A phenylalanine in a loop marks one edge of the binding site on human proteasome assembly chaperone 3. Beside it lie β-strands rich in leucine and valine, bordered by another loop that carries lysine and methionine.

Target sequence: MEDTPLVISKQKTEVVCGVPTQVVCTAFSSHILVVVTQFGKMGTLVSLEPSSVASDVSKPVLTTKVLLGQDEPLIHVFAKNLVAFVSQEAGNRAVLLAVAVKDKSMEGLKALREVIRVCQVW

Starting minibinder, 93 residues: SLEEFYIEVLKNMGFSKEEIKKILRDFIINKFGLDNIEDKSEWEEELDDLYTFIKVMYEKIAKKLGEKGIKEVAATLARVARVMFPEIIKKNN

This is the structural model for those sequences.
Amino acid sequence: MEDTPLVISKQKTEVVCGVPTQVVCTAFSSHILVVVTQFGKMGTLVSLEPSSVASDVSKPVLTTKVLLGQDEPLIHVFAKNLVAFVSQEAGNRAVLLAVAVKDKSMEGLKALREVIRVCQVW
Amino acid sequence: SLEEFYIEVLKNMGFSKEEIKKILRDFIINKFGLDNIEDKSEWEEELDDLYTFIKVMYEKIAKKLGEKGIKEVAATLARVARVMFPEIIKKNN
């Protein structure tokens, strides 16, 4: 009787700017897991968590941490631009992002966000 | 526990009981002081990355759950891991 799914997941494969891309979005109670993979690799695992540094109740700031993979400034900016909307729409749930993408241009970013939207589980 | 969660994920990914025991033994041996001593194969690197991913998911999500919730999350993560780590799947299956 109480068999409510704890986890909801959607997956889509698309060609993004000429590169076959797999996106998987999985919703947990406290987190959204987003996987964007090209070349059959995990890439970089980034945590995007809302931060309440002050008593500001309007919008928390998203703090990014690289949990696995190479930590470089571009990945932090790319991760925020790619999935900040997910956290915002999911009631400020934290996002875990596994991303393996070479082309980090704005064109590629916009296309990837559209595939993530197709996999919306929030 | 983390070990139980890791085993459950591996089981749902299709590893046999014997394969899981070998992975656990070899992983423990290699992790203590050998992480950067020798070049690892791509499969071994993916296996290390898988463990780290599973550990992150356990600590942030599964740790708080009861036995049923842990199994449900592990089953879902196994499906996600098949997407993230295809070389592990090709070699094993």
């Amino acid at each position: 009787m109480e068999d409510t799914p704890l986890v909801i997941s959607k997956q889509k494969t698309e060609v993004v700017c000429g590169v076959p891309t797999q996106v998987v979005c999985t919703a947990f109670s406290s987190h959204i897991l987003v996987v964007v993979t090209q070349f059959g690799k995990m890439g970089t695992l980034v945590s995007l968590e809302p931060s309440s540094v002050a008593s500001d109740v309007s919008k928390p700031v998203l703090t990014t941490k690289v949990l696995l993979g190479q930590d470089e400034p571009l990945i932090h900016v790319f991760a925020k631009n790619l999935v900040a909307f997910v956290s915002q729409e999911a009631g400020n749930r934290a996002v875990l992002l596994a991303v393996a993408v070479k082309d980090k241009s704005m064109e590629g970013l916009k296309a990837l966000r559209e595939v993530i939207r197709v996999c919306q589980v929030w | 526990s983390l070990e139980e969660f890791y085993i459950e994920v591996l089981k749902n990914m299709g590893f046999s009981k014997e394969e899981i025991k070998k992975i656990l033994r070899d992983f423990i041996i290699n992790k203590f002081g050998l992480d950067n001593i020798e070049d690892k194969s791509e499969w071994e690197e993916e296996l290390d990355d898988l463990y780290t991913f599973i550990k992150v998911m356990y600590e942030k999500i599964a740790k708080k759950l009861g036995e049923k919730g842990i199994k449900e999350v592990a089953a879902t993560l196994a499906r996600v891991a098949r997407v993230m780590f295809p070389e592990i799947i090709k070699k094993n299956n």

Every structure here is predicted, and every outcome is computed from the modelled interface rather than measured.

The binder meets the target with helices 3 and 4. Each round makes replacements in the parent sequence, the best design up to that point.

## Round 1: Asp49, Thr52 and Ile61

Changing Asp49 to Val, Thr52 to Gly and Ile61 to Ser, all in helix 3, weakens predicted binding. Asp49 and Thr52 both rest against target Leu68; in the shifted pose, Val49 meets target Met42 instead and Gly52 only grazes the leucine. Ser61 keeps its contact with target Phe28 but trades packing on target His31 for a hydrogen bond. Reduced nonpolar coverage and glycine's poor helix propensity are plausible costs. The parent sequence stays.

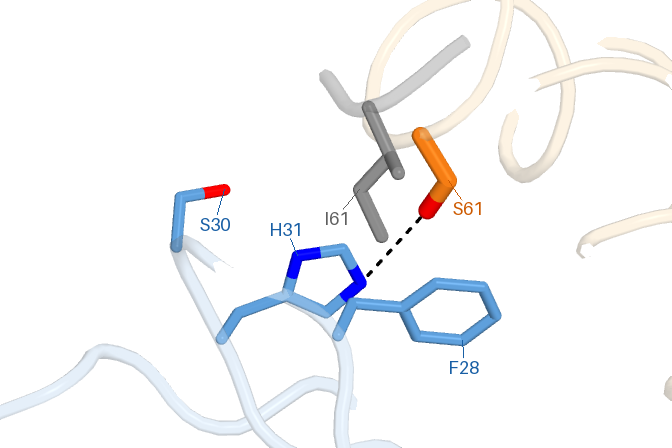
Ile61 to Ser beside target Phe28, Ser30 and His31, with the old side chain gray, the new one orange and target residues blue. Each close-up shows one of several predicted models, with close polar atoms joined by dashes; the text follows the consensus of the predictions, so the two can differ.

## Round 2: Val56, Ile61 and Leu65

With Val56 to Ser, Ile61 to Ala and Leu65 to Phe in helix 3, the design ranks far lower and is dropped. In the parent sequence, Val56 nestles among target Leu45, Leu67 and Leu96, Ile61 covers target Phe28 and His31, and Leu65 skims target Leu6. The variant cannot be placed reliably, so its contacts are unknown. A hydroxyl among three leucines is a likely liability, though it is not tested alone.

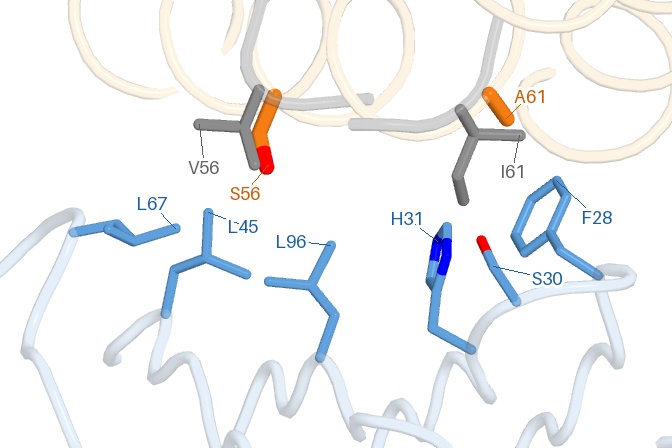
Val56 to Ser and Ile61 to Ala, with target Phe28, His31, Leu45, Leu67 and Leu96.

## Round 3: Lys68, Gly69 and Val83

Three helix 4 replacements, Lys68 to His, Gly69 to Met and Val83 to Phe, score far below the parent sequence, which is retained. Position 68 has no stable target contact in either form. Gly69 hardly reaches target Leu6, whereas Met69 lies on target Phe28, and Phe83 adds target Gln11 to valine's partners, Gln22 and Val24. Elsewhere, binder Phe53 leaves target Leu33 and binder Lys60 leaves target Leu96, suggesting that the added bulk unseats helix 3.

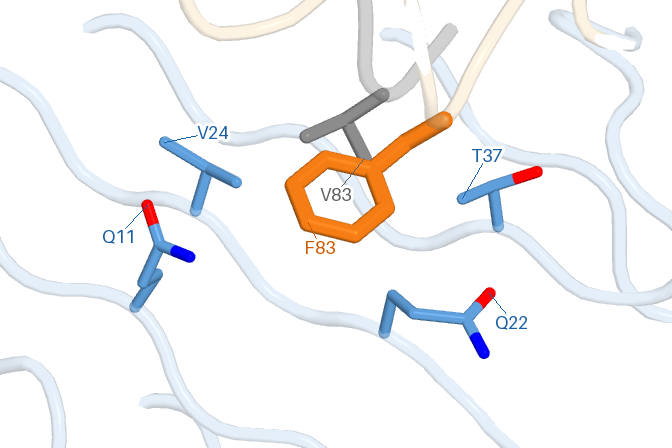
Val83 to Phe near target Gln11, Gln22, Val24 and Thr37.

## Round 4: Thr76 and Met84

Thr76 to Phe together with Met84 to Thr is predicted to diminish binding, and neither is kept. On helix 4, Phe76 extends from target Val7 to Val24, Thr26, Phe28 and Leu33. Thr84 preserves the backbone hydrogen bond with target Met42 but exchanges target Val35 for Lys41. Binder Phe53, Val73 and Val83 each lose a partner that the new ring now touches, so it may be displacing existing packing.

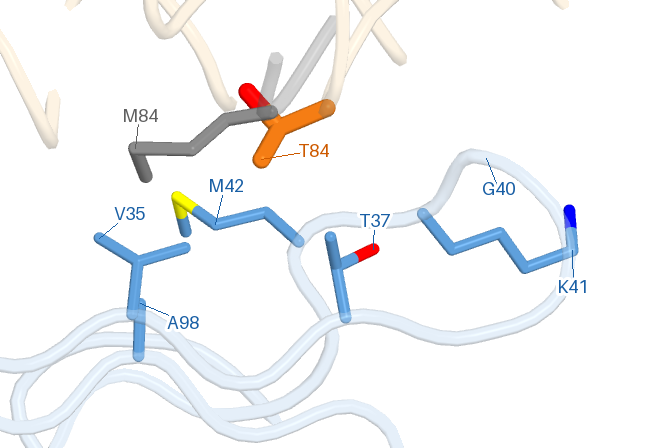
Met84 to Thr among target Val35, Thr37, Gly40, Lys41 and Met42.

## Round 5: Met84 and Pro86

Predicted binding is stronger after Met84 to Ile and Pro86 to Leu, and this variant becomes the parent sequence. Ile84 sits against target Gly40 and Met42, giving up target Val35 and the backbone hydrogen bond. Leu86 loses proline's contact with target Gly40. Earlier in helix 4, Thr76 moves from target Val7 onto Thr26 and Phe28, and binder Glu72 also reaches that ring. The helix may be seated better, but neither replacement can take the credit alone.

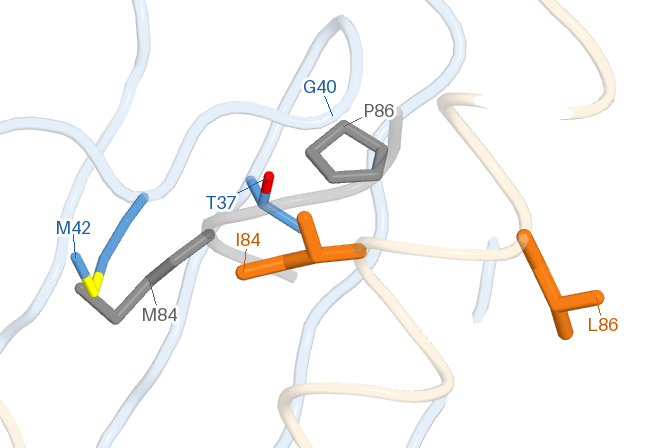
Met84 to Ile and Pro86 to Leu near target Thr37, Gly40 and Met42, with the old binder laid onto the new pose.

## Round 6: Gly33 and Glu72

The variant with Gly33 to Lys and Glu72 to Asp probably ranks lower, and is set aside. Binder position 33, in a loop, makes no lasting target contact before or after. Glu72 lies along target Leu6, Val7 and Phe28, while aspartate, one methylene shorter, keeps only Val7. Since both are acidic, any cost at this position would more likely come from reach than from charge.

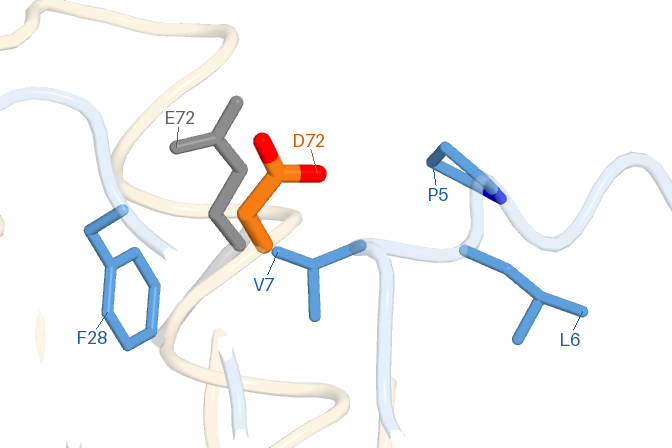
Glu72 to Asp beside target Pro5, Leu6, Val7 and Phe28.

## Round 7: Met57, Leu65 and Glu72

Combining Met57 to Leu, Leu65 to Gln and Glu72 to Asp leaves predicted binding about the same, so the parent sequence stands. Leu57 holds target Leu33 but releases Phe28. Gln65 hydrogen-bonds to target Ser29, which leucine only brushes. Asp72 again loses target Leu6, this time keeping both Val7 and Phe28. Either the shorter acid costs little or the other replacements offset it.

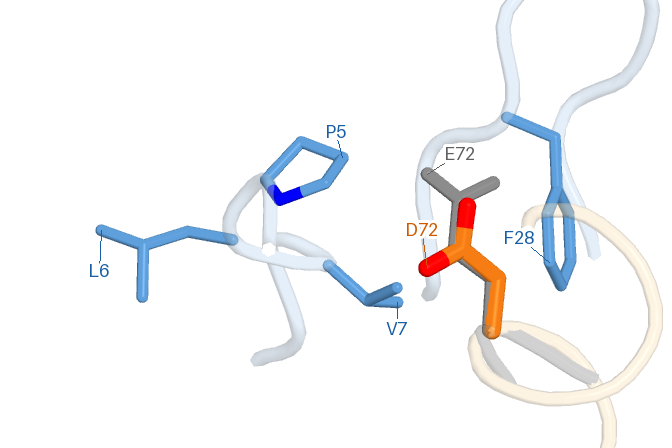
Glu72 to Asp in this variant, with target Pro5, Leu6, Val7 and Phe28.

## Round 8: Glu72, Arg79 and Val83

Glu72 to Met, Arg79 to Thr and Val83 to Gln make predicted binding much weaker and are discarded. Met72 stays on target Phe28 but swaps Leu6 and Val7 for Ile8. Arg79 hydrogen-bonds to target Ser9 and Gln11, whereas the short threonine retains only the packing on target Val24. Gln83 scarcely meets the target where valine fits against target Gln22 and Val24. Binder Thr76 also loses its packing, and binder Lys60 its salt bridge to target Glu49, consistent with a general loosening.

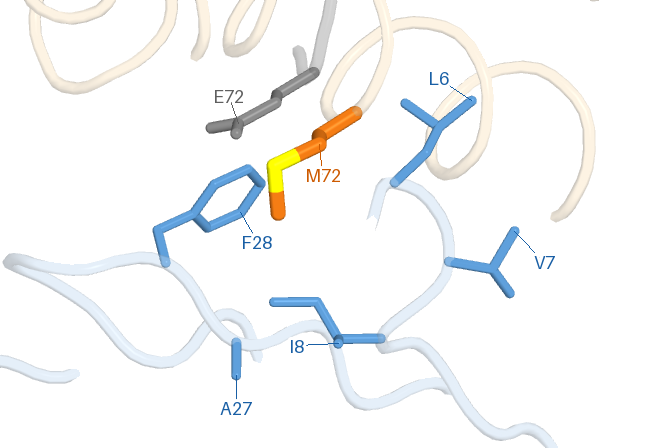
Glu72 to Met near target Leu6, Val7, Ile8 and Phe28.

## Round 9: Ala75 and Thr76

Ala75 to Phe with Thr76 to Trp scores far below the parent sequence, which remains in place. Ala75 lightly touches target Leu6 and Val7, and Thr76 fits against target Thr26 and Phe28. No dependable model of the new complex emerges. Taken with round 4, this suggests that the middle of helix 4 lies too close to the target for large rings.

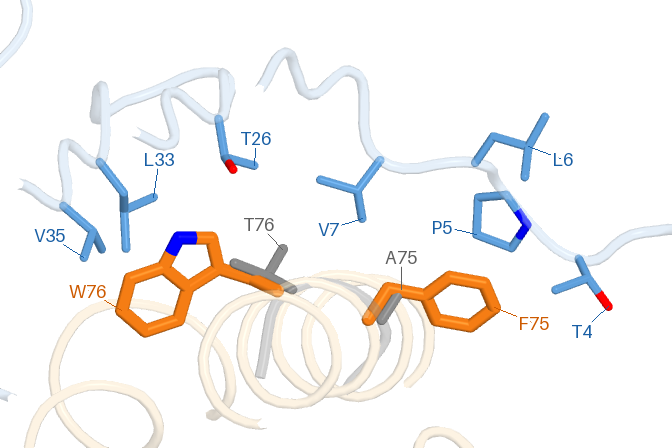
Thr76 to Trp and Ala75 to Phe, with target Leu6, Val7, Thr26, Leu33 and Val35.

## Round 10: Ile7, Glu46 and Met57

The design bearing Ile7 to Ser, Glu46 to Asn and Met57 to Leu ranks about level and is not adopted. Binder position 7, in helix 1, stays out of the interface, and Asn46 gives up only a marginal contact with target Lys41. Leu57 leaves target Phe28 and just skims Leu33 and Leu96. As in round 7, methionine's extra reach appears dispensable.

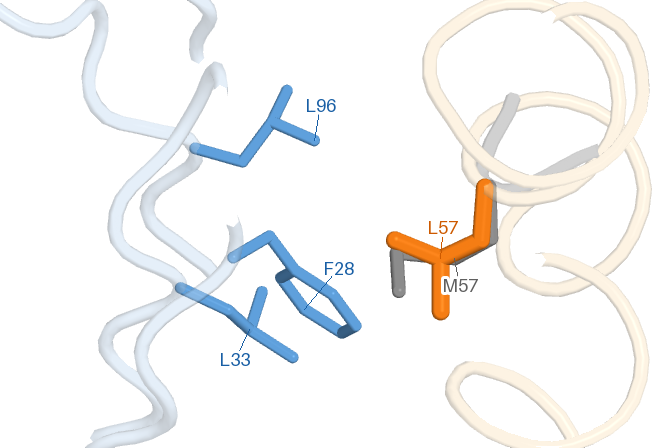
Met57 to Leu beside target Phe28, Leu33 and Leu96.

## Round 11: Ile23, Thr52 and Leu65

Together, Ile23 to Glu, Thr52 to Val and Leu65 to Gln are predicted to boost binding, and all enter the parent sequence. Position 23, in helix 2, has no regular target partner either way. Val52 keeps threonine's contact with target Leu68, with a methyl in place of the hydroxyl, plausibly a better match for leucine. Gln65 again hydrogen-bonds to target Ser29, although that bond comes with no net gain in round 7. Binder Glu46 also engages target Lys41 and the Met42 backbone. The individual contributions remain unresolved.

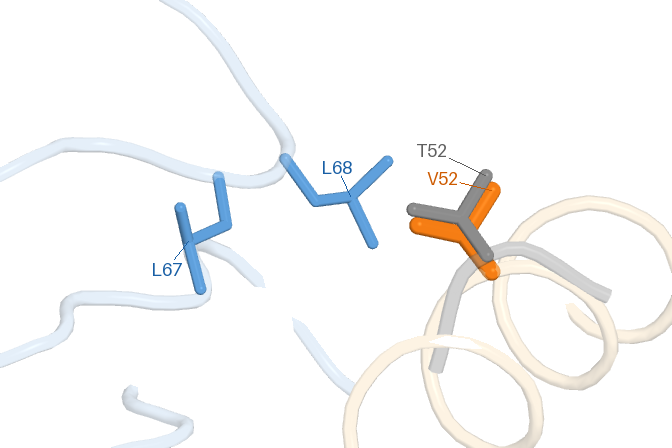
Thr52 to Val next to target Leu67 and Leu68.

## Round 12: Tyr6, Asn30 and Asp35

With Tyr6 to Phe, Asn30 to Lys and Asp35 to Lys, the design ranks higher and becomes the parent sequence. These binder residues lie in helix 1, helix 2 and a loop, and none consistently touches the target before or after. The contacts do not explain the gain; effects on the binder's fold or overall charge are possible.

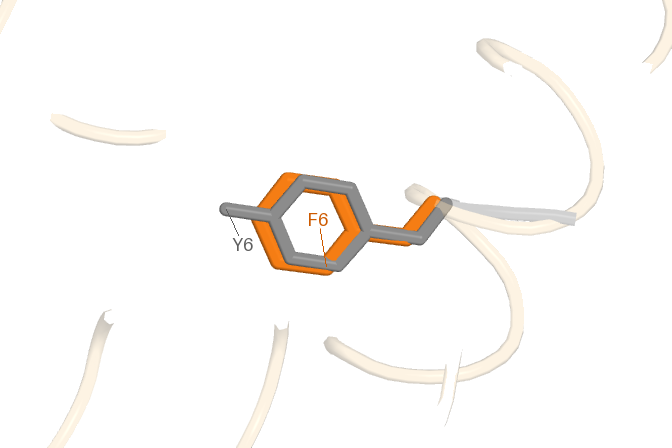
Tyr6 to Phe, with no target residue close enough to draw.

## Round 13: Glu46, Val52 and Ile84

Predicted binding is weaker with Glu46 to Leu, Val52 to Met and Ile84 to Tyr, so none is carried forward. Leu46 cannot make glutamate's hydrogen bond to the target Met42 backbone, and it leaves target Lys41. Met52 still meets target Leu68. Tyr84 adds target Val35 and Met42 to Thr37, Gly40 and Lys41, but binder Ile88 loses target Gly40 and binder Lys91 loses its hydrogen bond to the target Phe39 backbone. The broader packing apparently fails to repay the losses around this loop.

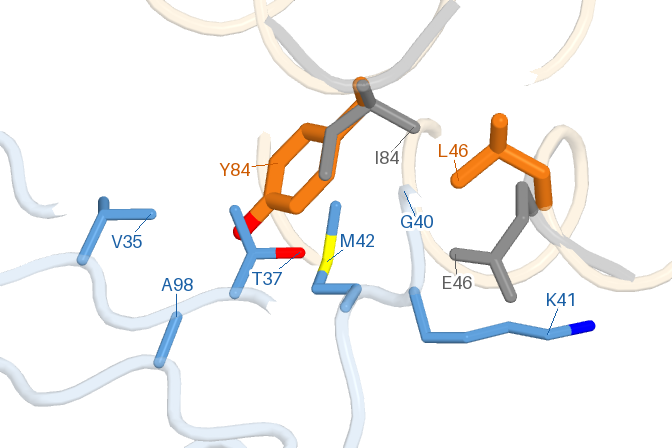
Ile84 to Tyr and Glu46 to Leu around target Val35, Thr37, Gly40, Lys41 and Met42.

## Round 14: Lys11, Ser41 and Phe53

Changing binder Lys11 to Arg, Ser41 to Lys and Phe53 to Leu makes little difference to the ranking, and the parent sequence is kept. The first two positions, in helices 1 and 3, form no persistent target contacts in either version. Leu53 retains target Met42 and Leu45 while losing Leu33, suggesting that an aliphatic side chain can do much of the ring's work.

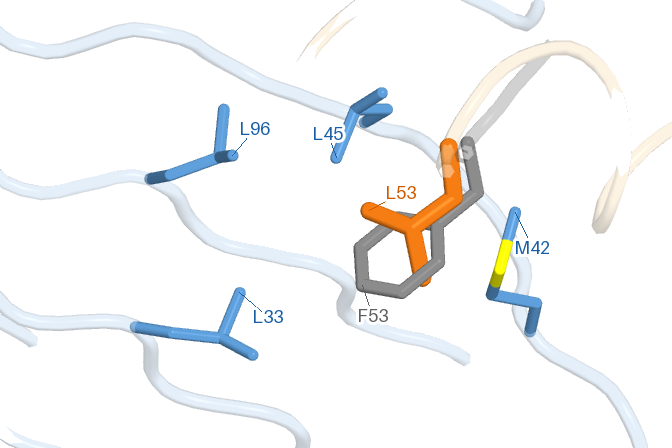
Phe53 to Leu among target Leu33, Met42, Leu45 and Leu96.

## What the predictions favor

The best design, from round 12, ranks far higher than the start and has a confidently predicted interface. It carries Tyr6 to Phe, Ile23 to Glu, Asn30 to Lys, Asp35 to Lys, Thr52 to Val, Leu65 to Gln, Met84 to Ile and Pro86 to Leu.

Final sequence: SLEEFFIEVLKNMGFSKEEIKKELRDFIIKKFGLKNIEDKSEWEEELDDLYVFIKVMYEKIAKKQGEKGIKEVAATLARVARVIFLEIIKKNN

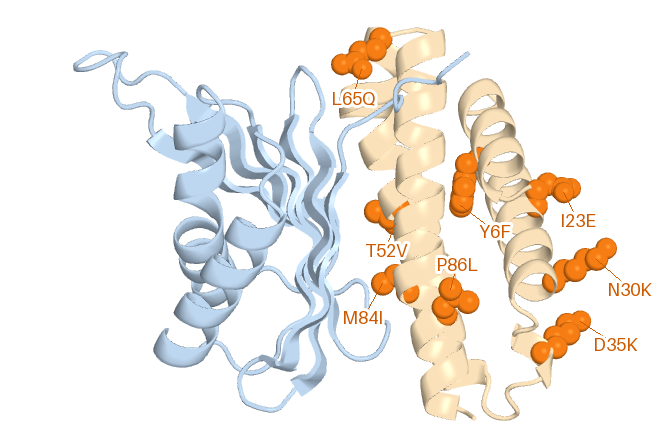
The final complex, with the target pale blue, the binder pale orange and side chains that differ from the start as orange spheres.

On binder helix 3, the predictions favor a nonpolar face: Val52, Phe53 and Val56 against the target's leucines, and Met57 and Ile61 against target Phe28. Leucine appears tolerated at 53 and 57. Polar side chains line the edges, with binder Glu46, Lys60 and Gln65 meeting the target's Met42 backbone, Glu49 and Ser29, respectively.

On helix 4, they favor compact side chains at Val73, Thr76, Val83 and Ile84. Longer ones reach outward, Glu72 to target Leu6, Val7 and Phe28, and Arg79 to target Ser9 and Gln11. Binder Glu87, Ile88 and Lys91 cover the target loop at Phe39 and Gly40.

Because the replacements come in groups, advice on single positions is inferred. The predictions disfavor shrinking the side chains at binder positions 52, 56 and 61, removing the hydrogen-bonding groups at 46 and 79, and placing aromatic rings at 75, 76, 83 or 84, even where a ring touches more of the target.